The target is a bacterial Rieske domain-containing protein: MSRWIKLASSAQVEAGKVKIFEASGRRIALCNSEGLFFAVQDVCSHDDGPLGEGRLCGQEIECPRHGARFDIRSGAATRMPAVVAIQVFKTKVQDGDVLVELEDEAVEA

The starting binder is a nanobody, numbered sequentially along its chain: QLQLVESGGGLVQAGGSMRLSCAASRNVTNYHVGWHRQAPGKQRELVAKIYGEYIYYADSVKGRFTISRDNTKNTVYLQMNSLKVEDTAVYYCAALSQRTGLRYWGQGTQVTVSS

Here is the predicted structure of the unmutated complex.
Amino acid sequence: MSRWIKLASSAQVEAGKVKIFEASGRRIALCNSEGLFFAVQDVCSHDDGPLGEGRLCGQEIECPRHGARFDIRSGAATRMPAVVAIQVFKTKVQDGDVLVELEDEAVEA
Amino acid sequence: QLQLVESGGGLVQAGGSMRLSCAASRNVTNYHVGWHRQAPGKQRELVAKIYGEYIYYADSVKGRFTISRDNTKNTVYLQMNSLKVEDTAVYYCAALSQRTGLRYWGQGTQVTVSS
């Protein structure tokens, strides 16, 4: 099912910045938008580019390769060439740690 | 645990064609399935990807490579035409879950293009 896992200390990502972290087999771009934390997959849906190496533009993350943008709250593609949404993960801050909710794959059979 | 098995690689002359297959152990409709390649001394690069009706090709292969899938066989194909020596690489099938963000890799299949 799902579980909450520490992704990072809240101090590791400054306001207006994004950094890449790995948790439970995922690369996750952790965004700090004006003190609120949002977690998105670190894979641009266009060409698998490393979203977390891009930049945070308000509530959008911009891929460094072709300038695709995605809403960091919903994952929706907001600027071409992106057309497929990216996955977002629920976050919360607990005792100075940013936790992310991750779901395991269903076991086949 | 999703398993991916590549097949179809080998030796081919420049200008020739080859088809790679990626057989998945279960349905991959909810995955971005793609082919990555790694030539000696180079970083691994995405060559082609399919998710639903969305298809991506790297500029270096547009017009020469075609990705497709057979939903009934859980298999994704890469048809490679007009092959060049620079296409020589190990080709890896990869699947990225749209639901969980987990990524799975095959073991790779060698493609060698001789002049």
């Amino acid at each position: 099912m799902s579980r909450w896992i520490k992704l990072a200390s809240s101090a590791q990502v400054e306001a207006g910045k994004v950094k890449i972290f790995e948790a439970s087999g995922r690369r996750i771009a952790l965004c700090n938008s004006e003190g609120l934390f949002f977690a998105v997959q670190d894979v641009c849906s266009h060409d698998d580019g490393p979203l977390g190496e891009g930049r945070l533009c308000g509530q959008e993350i911009e891929c460094p390769r072709h300038g695709a943008r995605f809403d960091i709250r919903s994952g929706a593609a907001t600027r071409m060439p992106a057309v497929v949404a990216i996955q977002v993960f629920k976050t919360k801050v607990q005792d100075g740690d940013v936790l992310v909710e991750l779901e395991d794959e269903a076991v086949e059979a | 645990q999703l398993q991916l098995v590549e097949s179809g690689g080998g030796l081919v002359q420049a200008g020739g064609s080859m088809r790679l297959s990626c057989a998945a152990s279960r349905n991959v409709t909810n995955y971005h399935v793609g082919w990555h390649r790694q030539a000696p001394g180079k970083q691994r690069e995405l060559v082609a990807k399919i998710y639903g009706e969305y298809i991506y090709y790297a500029d270096s292969v547009k017009g020469r490579f075609t990705i497709s899938r057979d939903n009934t066989k859980n298999t994704v194909y890469l048809q490679m035409n007009s092959l060049k020596v620079e296409d020589t690489a190990v080709y890896y099938c990869a699947a990225l879950s749209q639901r969980t963000g987990l990524r799975y890799w095959g073991q790779g299949t060698q493609v060698t293009v001789s002049s």

All structures and binding effects here are model predictions, and experiments might show otherwise.

The first round makes Y56F in the binder's CDR2, where Tyr56 rests against target His46 and Asp47. The mutation is predicted to be harmless but no help, so the starting design remains the current lead. Phenylalanine keeps the same contacts, suggesting that the hydroxyl contributes little.

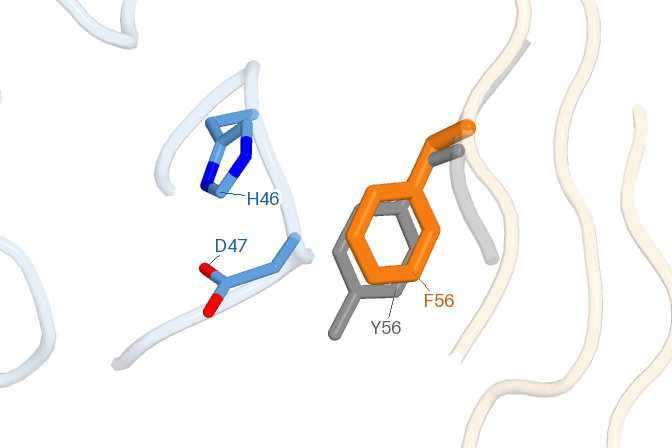
Y56F beside target His46 and Asp47, with the old side chain gray, the new one orange and target residues blue. Only one of the repeated predictions is pictured each time, with dashes for its possible hydrogen bonds; the text counts only contacts that most of the models share.

T100H alters a CDR3 threonine that hydrogen-bonds to target Arg26 through its backbone and also bonds to and lies against target Glu105. Predicted affinity is about the same, and the mutation is not kept. Histidine retains the backbone bond and touches target Glu103 and Glu105 without bonding to them, so the Glu105 hydrogen bond seems dispensable.

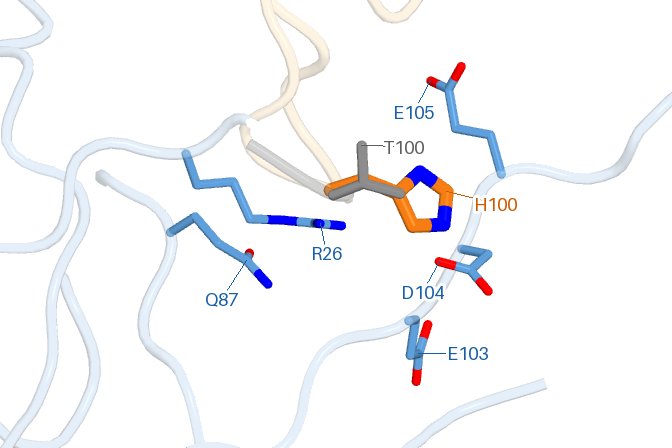
T100H with target Arg26, Glu103 and Glu105.

Y54G removes a CDR2 side chain that hydrogen-bonds to the backbone of target His46 and covers His46, Val83 and Val84. The variant greatly underperforms the current lead in silico. It cannot be placed reliably on the target, perhaps because glycine supplies neither the nonpolar surface nor the hydroxyl, and also loosens the loop.

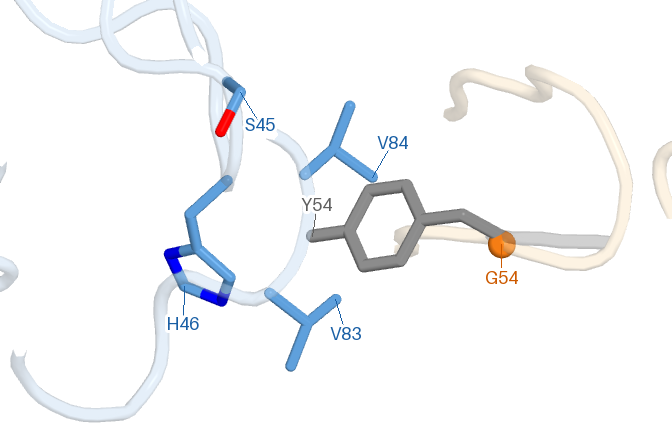
Y54G laid onto the earlier design's pose, near target His46, Val83 and Val84.

Also in CDR2, K49L replaces a lysine that forms a salt bridge with target Asp48 and a hydrogen bond to the backbone of target Ser45. Predicted affinity is far lower, and no convincing binding arrangement emerges. Leucine has no ammonium group, which this polar, acidic site probably needs.

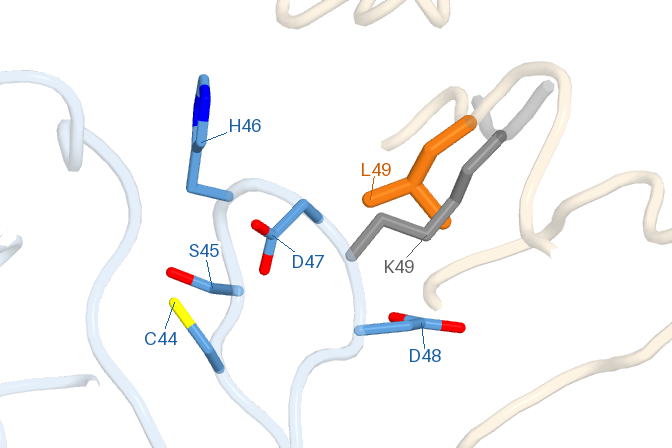
K49L beside the target loop from Cys44 to Asp48.

The next round tests L102W in CDR3, where leucine lies against target Gly25 and Arg26. This is predicted to be very harmful. The binder's position becomes uncertain, and a plausible reason is that the indole is too large for the space.

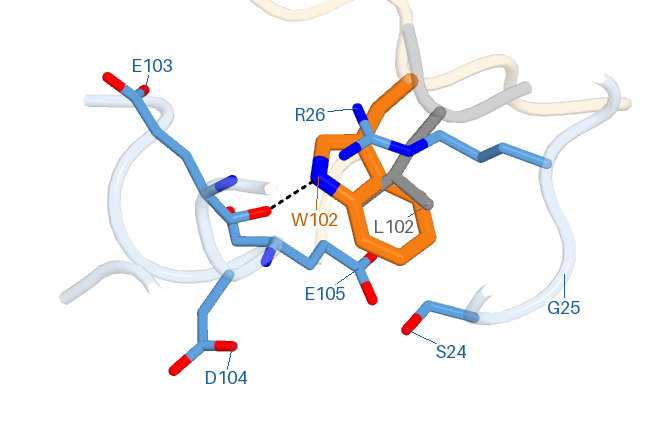
L102W near target Ser24, Gly25 and Arg26.

R99Y changes a CDR3 arginine that forms salt bridges with target Glu103 and Glu105, while its backbone bonds to target Gln87. The variant underperforms in silico. Tyrosine preserves only the backbone bond, which points to lost charge pairing as the cost.

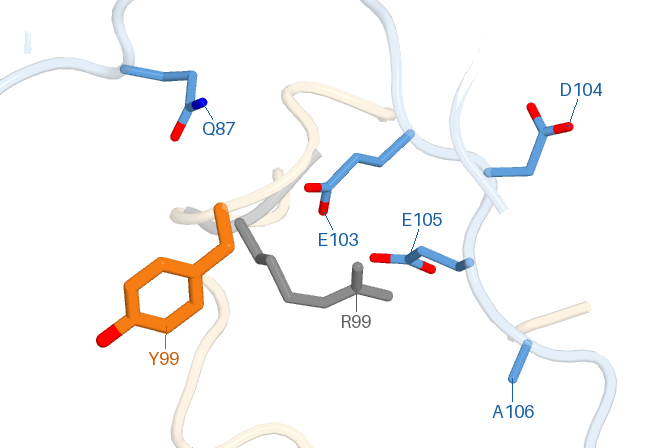
R99Y with target Gln87, Glu103 and Glu105.

In CDR1, R26L replaces the binder's own Arg26, which pairs with target Glu105 and touches Glu108. The result is a tie in silico, and the current lead stands. Leucine contacts target Val107 instead, so either this salt bridge matters little or the new nonpolar contact offsets its loss.

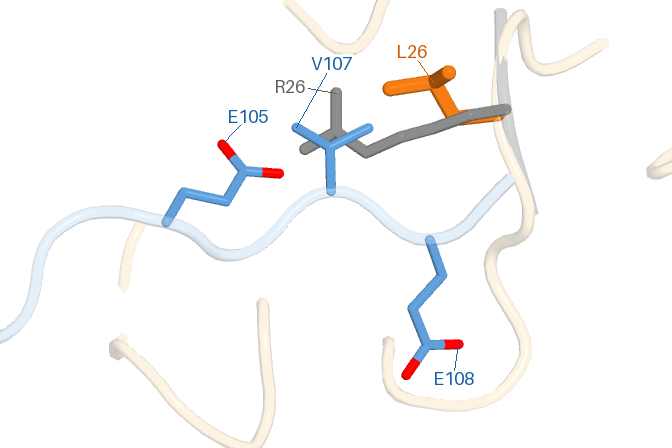
R26L near target Glu105, Val107 and Glu108.

Y56A trims the CDR2 ring that rests on target His46 and Asp47 down to a methyl group. Predicted affinity is lower, with no dependable model of the complex. Since phenylalanine is tolerated, the ring appears to be the useful part of Tyr56.

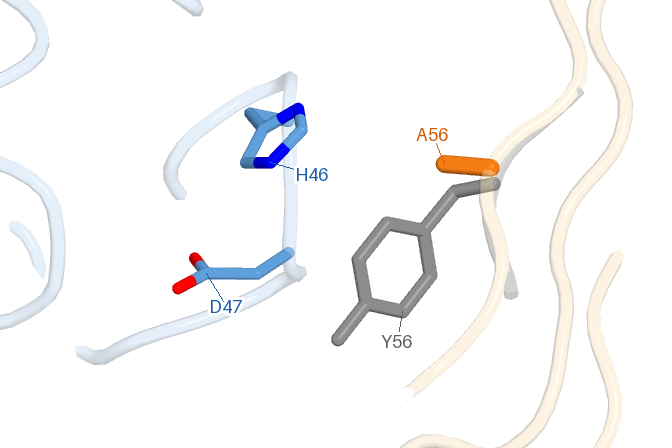
Y56A beside target His46 and Asp47.

S97N lengthens a CDR3 residue that hydrogen-bonds to target Glu105. It is predicted to be neutral and is not adopted. Asparagine maintains the bond, while binder Thr100 loses its contacts with Glu105, another sign that the threonine's hold on this glutamate is optional.

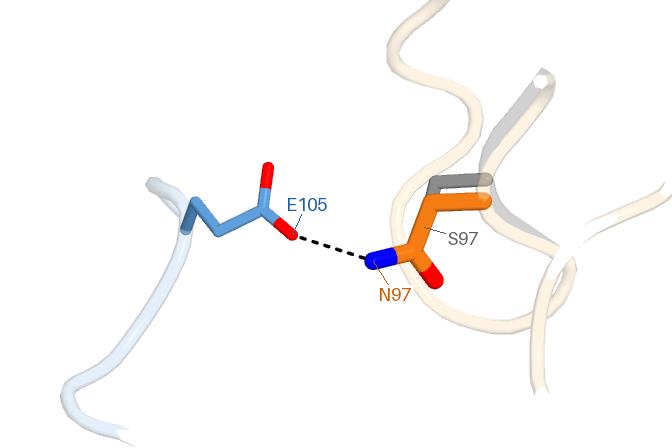
S97N with target Glu105.

Y56H puts a different ring where the CDR2 tyrosine meets target His46 and Asp47. This variant underperforms the current lead in silico. Histidine touches the same residues, and binder Thr100 loses its bond to target Glu105, a loss tolerated earlier. The contacts therefore explain little, though a smaller, more polar ring may pack less well.

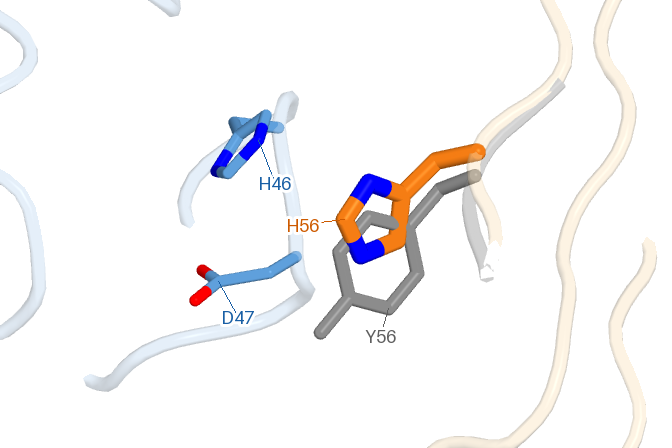
Y56H next to target His46 and Asp47.

With Y56K, a flexible, positive side chain replaces that same ring against target His46 and Asp47. Predicted affinity is much lower, and the binder finds no well-defined position. Despite the nearby aspartate, the site seems to prefer a broad aromatic face to a complementary charge.

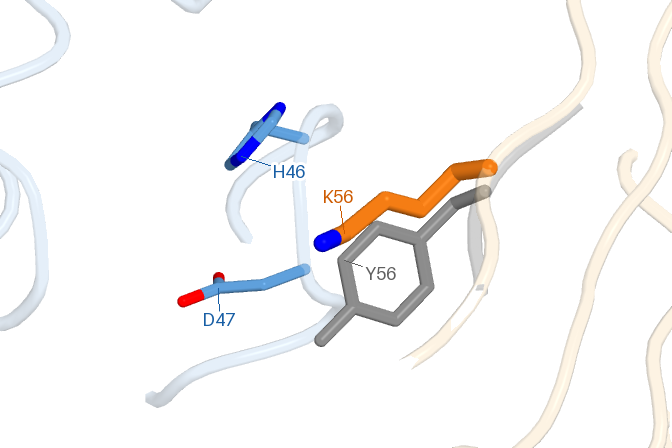
Y56K alongside target His46 and Asp47.

Q98V exchanges a CDR3 glutamine that hydrogen-bonds to the backbone of target Ala85. The variant outperforms the starting design in silico and becomes the current lead. Valine only grazes target Gln87, and binder Thr100 gives up its bond to target Glu105. These contacts do not account for the gain; possibly the β-branched residue steadies a favorable loop shape.

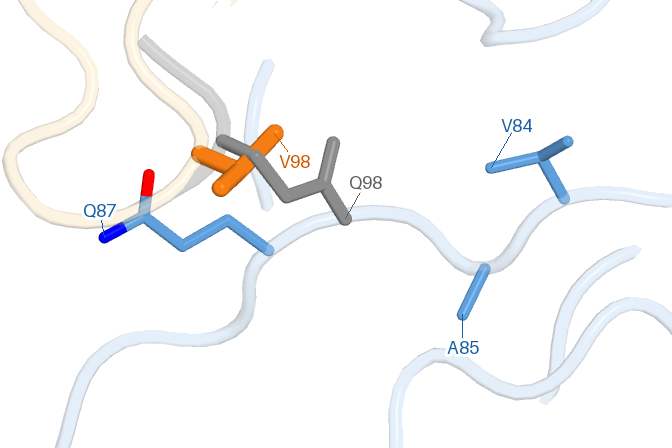
Q98V near target Val84, Ala85 and Gln87.

On this new background, L96I shifts the branch point of a CDR3 side chain that sits against target Val43. The mutation is predicted to be strongly harmful and is dropped. No trustworthy placement results. Because the isomers are alike in size and hydrophobicity, shape is the likely cause.

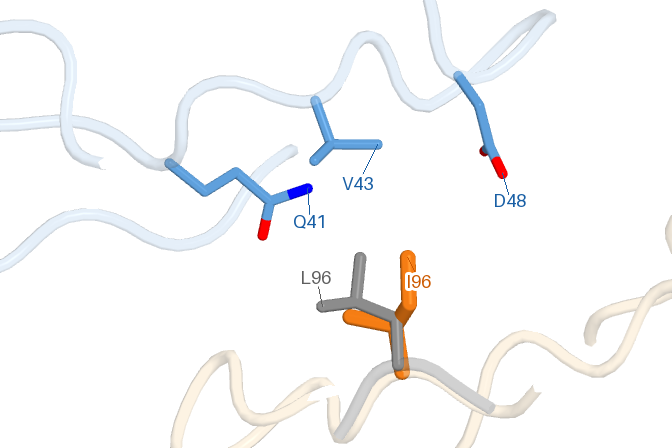
L96I with target Gln41, Val43 and Asp48.

T100K adds a charge in CDR3, where threonine still touches target Glu105 and bonds through its backbone to target Arg26. Predicted affinity is far lower than the current lead's. Lysine keeps that bond and adds one to the backbone of target Asp104, while binder Arg99 settles against target Glu103. However, binder Arg99 and Gly101 lose their backbone bonds to target Gln87, and binder Tyr54 no longer packs against target His46. Given that histidine was tolerated earlier, the long, charged chain may be pulling the interface out of register.

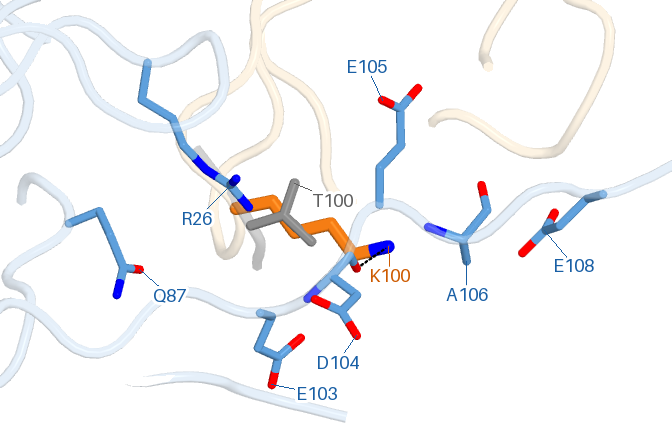
T100K among target Arg26, Gln87, Asp104 and Glu105.

G101A adds a methyl group to the CDR3 glycine whose backbone bonds to target Gln87. It is predicted to be helpful, and Q98V+G101A becomes the current lead. Alanine lightly brushes target Arg26, Gln41 and Phe89, and its bond to Gln87 gives way to one from the backbone of binder Val98. The methyl may restrain and reseat the loop, since it makes so little contact itself.

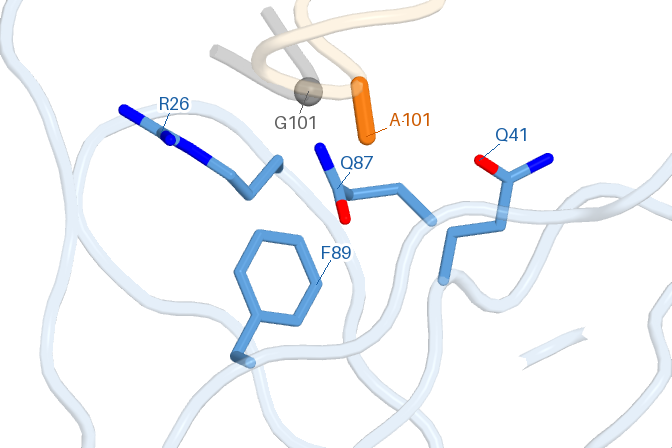
G101A among target Arg26, Gln41, Gln87 and Phe89.

V98Y enlarges the CDR3 valine whose backbone now bonds to target Gln87. The variant underperforms in silico, so valine stays. Tyrosine loses that bond and merely skims target Val84, Ala85 and Gln87, while binder Tyr104 stops packing against target Glu105. Compact valine may support the loop better than either glutamine or tyrosine.

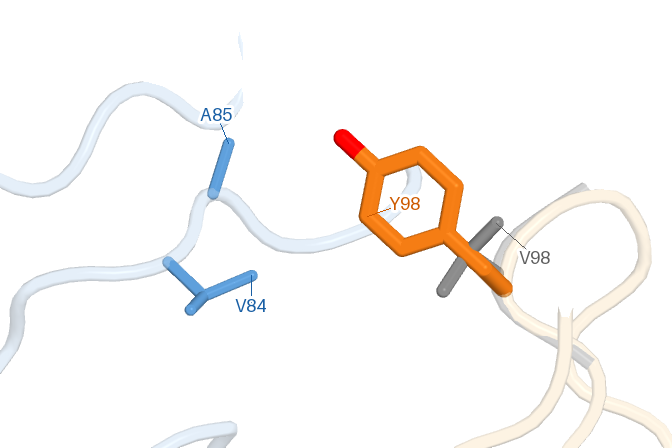
V98Y beside target Val84 and Ala85.

The best design overall is Q98V+G101A, which far outperforms the start in silico, with an interface modelled at moderate confidence: QLQLVESGGGLVQAGGSMRLSCAASRNVTNYHVGWHRQAPGKQRELVAKIYGEYIYYADSVKGRFTISRDNTKNTVYLQMNSLKVEDTAVYYCAALSVRTALRYWGQGTQVTVSS

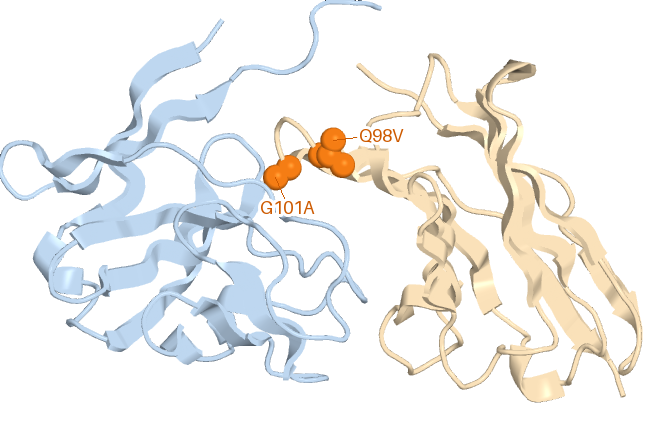
The final complex, with the target pale blue, the binder pale orange and the side chains changed by Q98V+G101A as orange spheres.

Against this target, the predictions favor a binder that meets the Ser45 to Asp48 loop with positive charge and aromatic rings, each in its place. On the binder, that means lysine at 49 for target Asp48, which binder Arg103 also engages, tyrosine at 54 over target His46 and Val84, and tyrosine or phenylalanine at 56. In CDR3 they favor leucines at 96 and 102, arginine at 99 facing target Glu103, and compact valine and alanine at 98 and 101, in a loop whose backbone bonds to target Arg26 and Gln87.

Binder positions 26 and 97 appear more forgiving, and 100 accepts threonine or histidine. The predictions argue against removing the CDR2 rings or the charges at 49 and 99, placing histidine at 56 or lysine at 56 or 100, changing the branching at 96, and adding bulky aromatics at 98 or 102.